Antibody Fv variants against a family 25 carbohydrate-binding module protein

A lysine on a β-strand, offering a positive charge, a long aliphatic stem and an accessible backbone, marks this site on the carbohydrate binding module family 25 domain-containing protein from Bacillota. The binder is an antibody Fv. All structures here are predicted, and the binding outcomes are computed from them rather than measured.

Target sequence: MIPKSRYGEGVGRLKVMHDADYPGGVSVDPTPITAGQKTYILYNGLLAKSGAHEVYLHMGYGDAGKWHGVKEVRMEHTGWGFAKEFEAPFDNNLNFCFRDNANNWDNNNGYNWTFQIHNGKM

Starting Fv: VH: EVQLVQSGAEVKKPGSSVKVSCKASGYTNTPFELSWVRQAPGQGLEWMGVIWTWTGNTNYAQKFQGRVTITADESTSTAYMELSSLRSEDTAVYYCAREDMDVWFYFQYWGQGTLVTVSS VL: NFMLTQPHSVSESPGKTVTISCTRSSGKVVRLLLQWYQQRPGSAPTTVIYEGKKRPSGVPDRFSGSIDSSSNSASLTISGLKTEDEADYYCQSLQGSTYLTVFGGGTKLTVL

The two are predicted to dock like this:
Amino acid sequence: MIPKSRYGEGVGRLKVMHDADYPGGVSVDPTPITAGQKTYILYNGLLAKSGAHEVYLHMGYGDAGKWHGVKEVRMEHTGWGFAKEFEAPFDNNLNFCFRDNANNWDNNNGYNWTFQIHNGKM
Amino acid sequence: EVQLVQSGAEVKKPGSSVKVSCKASGYTNTPFELSWVRQAPGQGLEWMGVIWTWTGNTNYAQKFQGRVTITADESTSTAYMELSSLRSEDTAVYYCAREDMDVWFYFQYWGQGTLVTVSS
Amino acid sequence: NFMLTQPHSVSESPGKTVTISCTRSSGKVVRLLLQWYQQRPGSAPTTVIYEGKKRPSGVPDRFSGSIDSSSNSASLTISGLKTEDEADYYCQSLQGSTYLTVFGGGTKLTVL
Repeated sequence: MIPKSRYGEGVGRLKVMHDADYPGGVSVDPTPITAGQKTYILYNGLLAKSGAHEVYLHMGYGDAGKWHGVKEVRMEHTGWGFAKEFEAPFDNNLNFCFRDNANNWDNNNGYNWTFQIHNGKM
Repeated sequence: EVQLVQSGAEVKKPGSSVKVSCKASGYTNTPFELSWVRQAPGQGLEWMGVIWTWTGNTNYAQKFQGRVTITADESTSTAYMELSSLRSEDTAVYYCAREDMDVWFYFQYWGQGTLVTVSS
Repeated sequence: NFMLTQPHSVSESPGKTVTISCTRSSGKVVRLLLQWYQQRPGSAPTTVIYEGKKRPSGVPDRFSGSIDSSSNSASLTISGLKTEDEADYYCQSLQGSTYLTVFGGGTKLTVL
């Protein structure tokens, strides 16, 4: 399942994100996240390393302790890890963690991941 | 696919309270956002509030702040809306609505509605 | 806080095209936060457009949505009108800073 974006066409975004080797196996591109623009998340953390064949991105907006609009989406399993692209609709914080098909969770040792979404023209 | 089934119609006196239930079935093993929306006879849709069932956090429209309480019981996949100090203006059909799994802030699944009639 | 203003009613003949507007009173309309619902008499609402222009599975392609930034509005367009399209239509959006949901006042579509 290769995306129909520039991202999935040859040596590109996913490989660069994979090679960055960020702690917890989570890479977000671009950073900072800008509202109305595409953002990519690549996951190669504990669930992926443990052989999960389905990983779900579990995300929500707002303060890390008070999530809104919680969504769960299936990530695309690529040769570089589990990937998802999306567009954030407004400035705020984006919070997320991961779940596999067996209901195991990777929540970054309880901290989750939180990225600020910056205001941009929409 | 998720289905939302609400409790039956109720007739209430002014000053009392009503508690409407909304039971989810189908694929329900994930956290979700559930809102309550009402519609008075001949009127439009009016959002009352939301619960994020993962955390139990709530947010209410200012008009209902202090009178509405939204709760959920994860073990039974059931959400509740309680509206207190009822008035005749609260006569309406009350809907529960749940967001789509993939898209934020839109209500893909709706319950069948619960008519609450407030009369003296 | 903001309001979404819709015409109270519109009517048109079968086979024709109708457009229903939804104007946001303050703050900018955001495509990704704009939905349209159809409600037939006696039934719960159903989604016909989400994220300003996308159709859920099962919604015919004669339903379309658009955003006009200059008038700060959204539009629902239904072409090839059928008598089954007779319903109330609501736009809906969100105030991002407060996470409060707002519905438009609703538009009654009559197919004559």

Numbering is sequential along each chain. Binder residues carry H: (heavy) or L: (light), and target residues have no prefix. At the start, CDR-H3 surrounds that lysine, Lys71, CDR-H1 and CDR-H2 lie along the stretch from Trp67 to Glu72, and CDR-L1 covers Glu87, Pro89 and Phe90. Each mutant is compared with the parent sequence, meaning the best design so far.

1. The predicted affinity with tyrosine in place of L:Leu33 trails that of the parent sequence. This CDR-L1 leucine rests on Pro89 and Phe90, a nonpolar patch on a target loop. The mutant cannot be placed reliably, but a larger ring with a polar tip may fit the patch poorly.

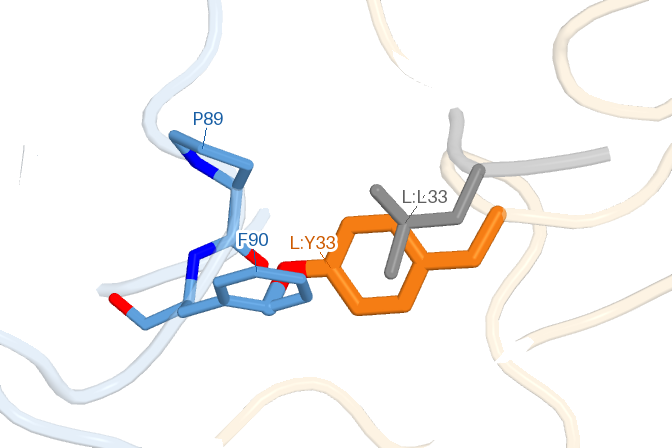
Tyrosine (orange) in place of L:Leu33 (gray), with target residues Pro89 and Phe90 in blue. In every panel, a dashed line is a polar contact in that particular model; the text counts only contacts that most of the models share.

2. With leucine in place of H:Asp102, the parent sequence is expected to remain the better binder. The CDR-H3 aspartate only grazes Val73 and the mutant's binding mode is uncertain, so the contacts do not explain the decline.

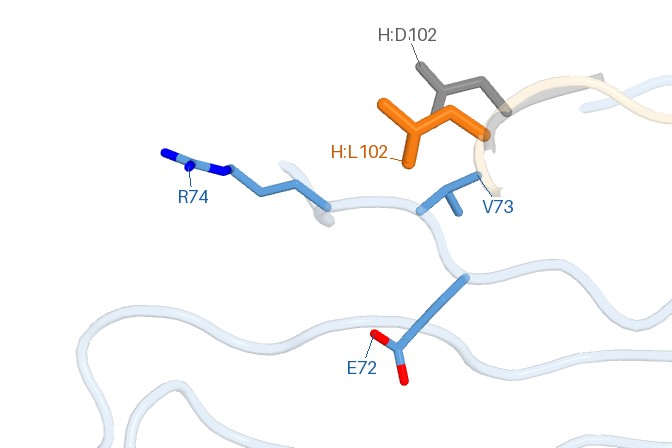
Leucine in place of H:Asp102, overlaid on the earlier pose near Glu72, Val73 and Arg74.

3. Modelled binding with isoleucine in place of H:Trp104 seems weaker than for the parent sequence. The CDR-H3 tryptophan lies across Met59, Tyr61, Gly69 and Lys71. No dependable arrangement emerges for isoleucine, whose branched shape may be a poor substitute for a flat ring.

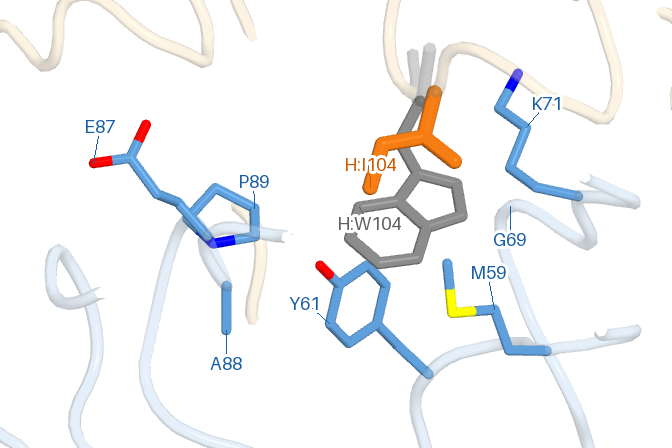
Isoleucine in place of H:Trp104, overlaid on the earlier pose near Met59, Tyr61, Gly69 and Lys71.

4. Weaker binding is computed for phenylalanine in place of L:Leu32. The CDR-L1 leucine sits against Glu87 and Pro89. The new contacts are unresolved, though a rigid ring could be too bulky beside this loop.

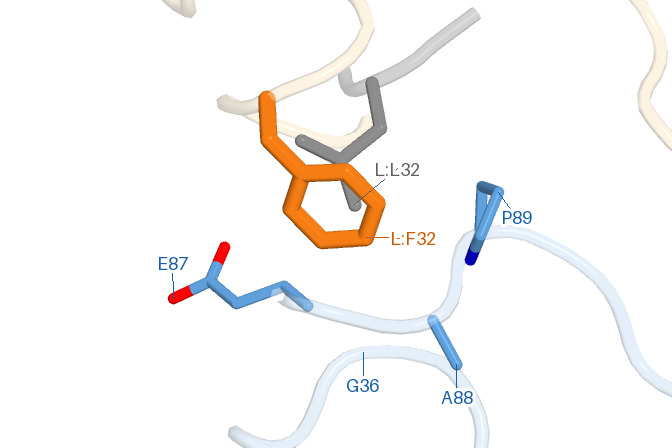
Phenylalanine in place of L:Leu32, with Gly36, Glu87, Ala88 and Pro89.

5. The affinity prediction for arginine in place of H:Asp102 is a decline from the parent sequence. The aspartate's marginal contact with Val73 offers no explanation, and the mutant lacks a trustworthy model. Since leucine also loses ground, the negative charge or the short polar side chain may matter.

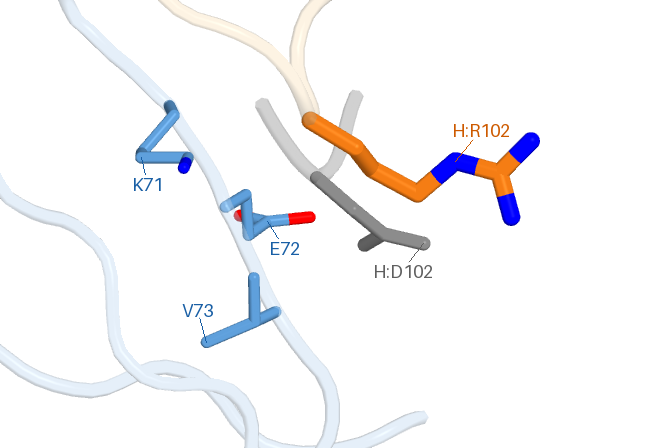
Arginine in place of H:Asp102, beside Lys71, Glu72 and Val73.

6. Leucine in place of H:Trp104 is predicted to leave the Fv less able to bind. Nothing well defined replaces the ring's contacts around Tyr61 and Lys71. As with isoleucine, a medium-sized aliphatic group may take up room without reproducing the ring's fit.

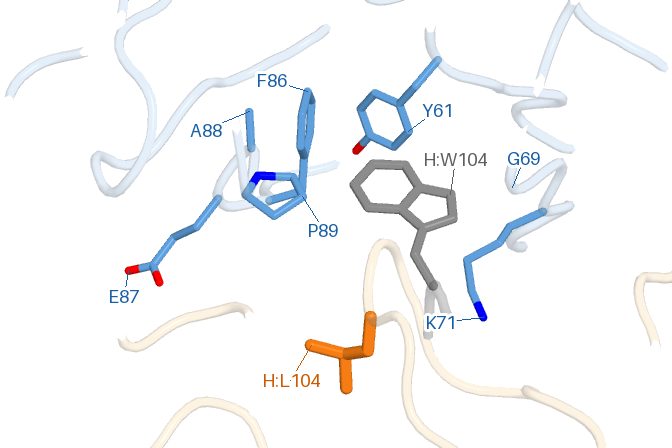
Leucine in place of H:Trp104, near Tyr61, Gly69, Lys71 and Phe86.

7. The computed affinity conferred by tyrosine in place of H:Phe105 falls below that of the parent sequence. This CDR-H3 ring nestles among Tyr61, Gly69 and Phe90. The mutant's placement is uncertain, but it adds only a hydroxyl, which may be costly to bury there.

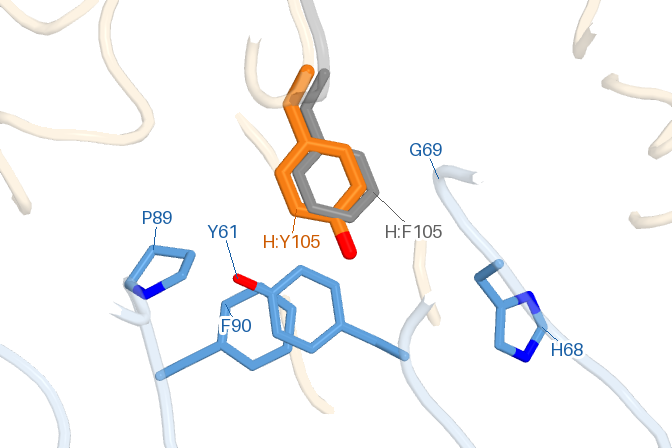
Tyrosine in place of H:Phe105, overlaid on the earlier pose near Tyr61, Gly69 and Phe90.

8. If leucine goes in place of H:Glu99, the parent sequence is predicted to be the better binder. The CDR-H3 glutamate lies against Lys71 and forms a salt bridge with it. Leucine cannot pair with that charge, a likely cause of the loss, although its own contacts are unknown.

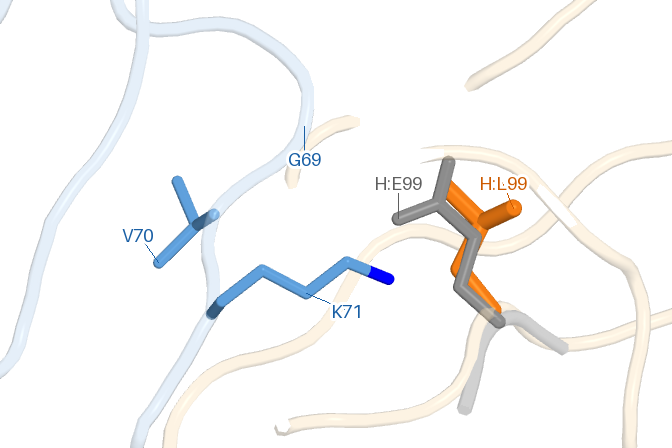
Leucine in place of H:Glu99, overlaid on the earlier pose near Gly69, Val70 and Lys71.

9. Modelled binding with glycine in place of H:Trp104 seems stronger than for the parent sequence. The ring's contacts disappear and the Fv shifts on the target. H:Gly104 and H:Asp102 both gain backbone hydrogen bonds to Lys71, H:Val103 meets Phe86 and L:Tyr99 meets Gly69, while H:Pro31 leaves His58. Removing the side chain probably gives CDR-H3 the room or flexibility to settle against the strand, which isoleucine and leucine would not. The mutation is carried forward.

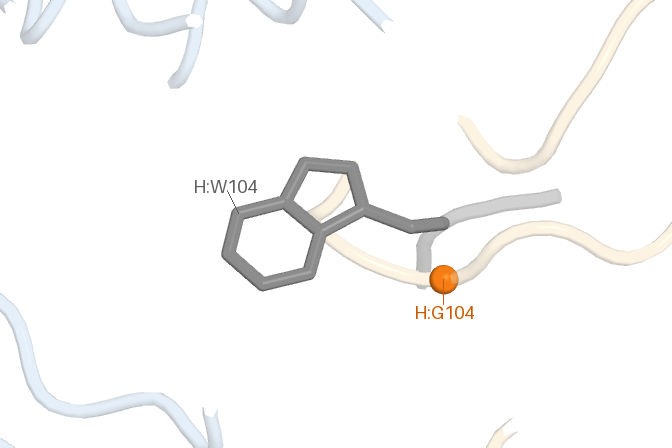
Glycine in place of H:Trp104, with the earlier binder overlaid on the mutant's pose.

10. Much weaker binding is computed for lysine in place of L:Arg31. The CDR-L1 arginine forms a salt bridge with Glu87, and the mutant yields no reliable complex. Lysine keeps the charge, so arginine's reach and broad guanidinium group appear to count.

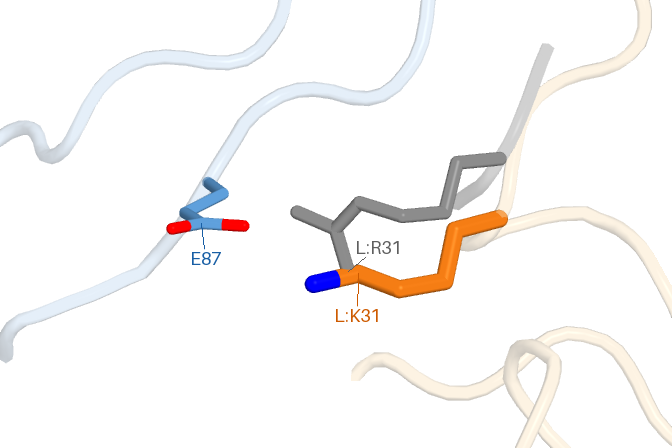
Lysine in place of L:Arg31, with Glu87.

11. The affinity prediction for leucine in place of H:Glu33 is a steep decline from the parent sequence. This CDR-H1 glutamate merely brushes Val70, and the leucine cannot be positioned with confidence. These contacts do not account for so large a loss.

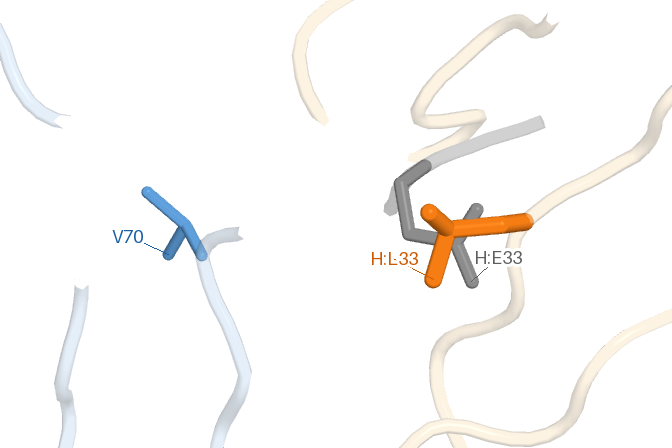
Leucine in place of H:Glu33, beside Val70.

12. Tyrosine in place of L:Leu32 is expected to leave the Fv far less able to bind. The leucine's fit against Glu87 and Pro89 gives way to an uncertain pose. Together with the phenylalanine result, this suggests that there is little room here for an aromatic ring.

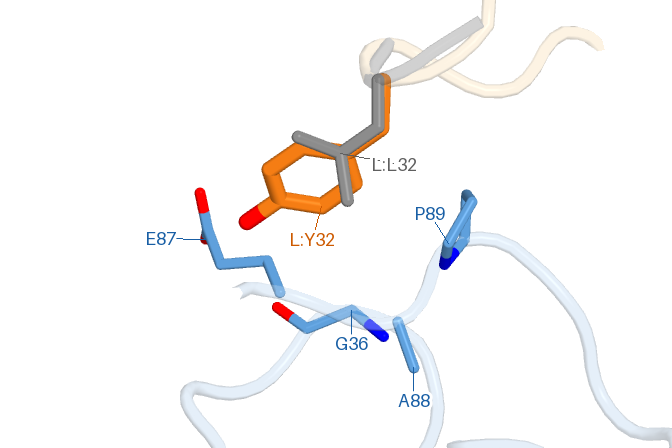
Tyrosine in place of L:Leu32, overlaid on the earlier pose near Gly36, Glu87 and Pro89.

13. The predicted affinity conferred by tyrosine in place of H:Pro31 exceeds that of the parent sequence. By now this CDR-H1 proline has no consistent target contact, whereas tyrosine reaches the strand residues His58 and Trp105. H:Trp54 also gains contact with Trp67 and Trp105. The added ring plausibly completes an aromatic cluster across the interface, and the mutation is kept.

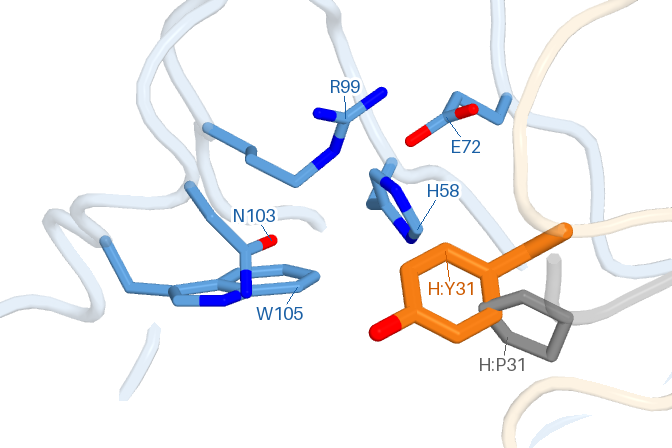
Tyrosine in place of H:Pro31, with His58, Glu72, Arg99 and Trp105.

14. With histidine in place of L:Glu51, the parent sequence is predicted to be the better binder by far. This CDR-L2 glutamate sits near the like-charged Glu87, so removing its charge might have seemed helpful. The mutant has no dependable pose, and the contacts leave the result unexplained.

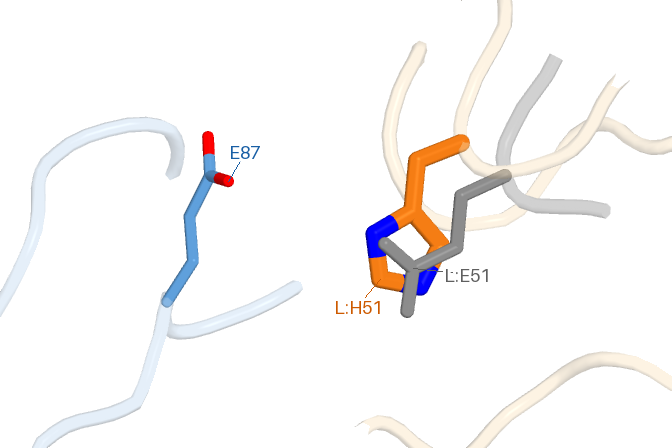
Histidine in place of L:Glu51, near Glu87.

15. Computed binding with aspartate in place of H:Trp52 seems stronger than for the parent sequence. The CDR-H2 tryptophan touches Gly69 and Val70, while aspartate touches only Val70. H:Glu33 now lies against Gly69 and hydrogen-bonds to the backbone of Gly69 and Val70, and L:Tyr99 loses its Gly69 contact. The smaller residue seems to open a path for H:Glu33 to this loop. The mutation is kept.

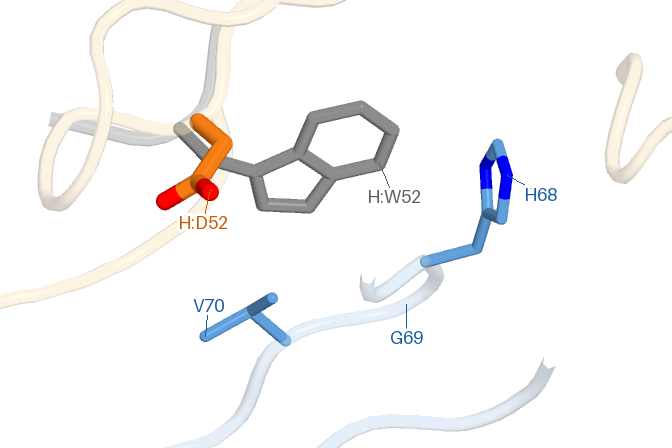
Aspartate in place of H:Trp52, with His68, Gly69 and Val70.

The best design overall combines glycine in place of H:Trp104, tyrosine in place of H:Pro31 and aspartate in place of H:Trp52. Its interface is modelled with confidence, and it is predicted to bind far better than the start.

Final Fv: VH: EVQLVQSGAEVKKPGSSVKVSCKASGYTNTYFELSWVRQAPGQGLEWMGVIDTWTGNTNYAQKFQGRVTITADESTSTAYMELSSLRSEDTAVYYCAREDMDVGFYFQYWGQGTLVTVSS VL: NFMLTQPHSVSESPGKTVTISCTRSSGKVVRLLLQWYQQRPGSAPTTVIYEGKKRPSGVPDRFSGSIDSSSNSASLTISGLKTEDEADYYCQSLQGSTYLTVFGGGTKLTVL

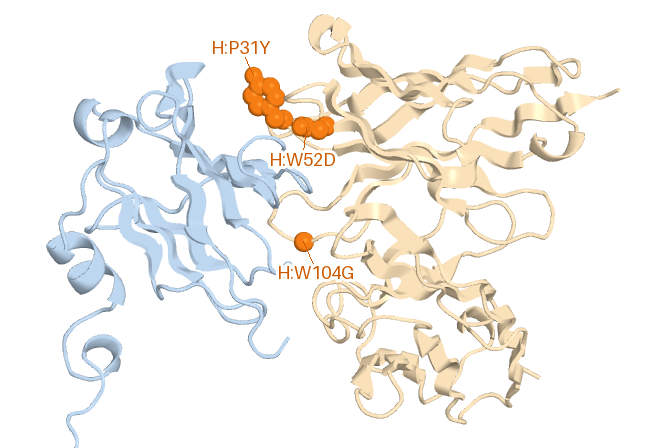
The whole final complex, with the target pale blue, the Fv pale orange and the side chains that differ from the start as orange spheres.

The predictions favor an acidic CDR-H3 whose backbone lies close to Lys71. In the final model, H:Glu99 and H:Asp100 form salt bridges with that lysine, and H:Asp100, H:Asp102 and H:Gly104 make backbone hydrogen bonds to it. H:Asp102 also pairs with Lys84.

Nonpolar contacts flank this centre. On one side, the models favor H:Tyr31 alongside H:Trp54 against His58 and Trp105, with the small H:Asp52 apparently leaving H:Glu33 access to the loop backbone. On the other, they favor H:Phe105 against Tyr61 and Phe90, L:Leu32 and L:Leu33 around Pro89, and L:Arg31 paired with Glu87.

The predictions argue against aromatic replacements for those two leucines, a hydroxyl on H:Phe105, lysine in place of L:Arg31, and leucine or isoleucine at H:104. They also favor retaining H:Glu33, H:Glu99, H:Asp102 and L:Glu51, since every replacement tried for these acids lowers computed binding, even where the contact looks marginal or unfavorable.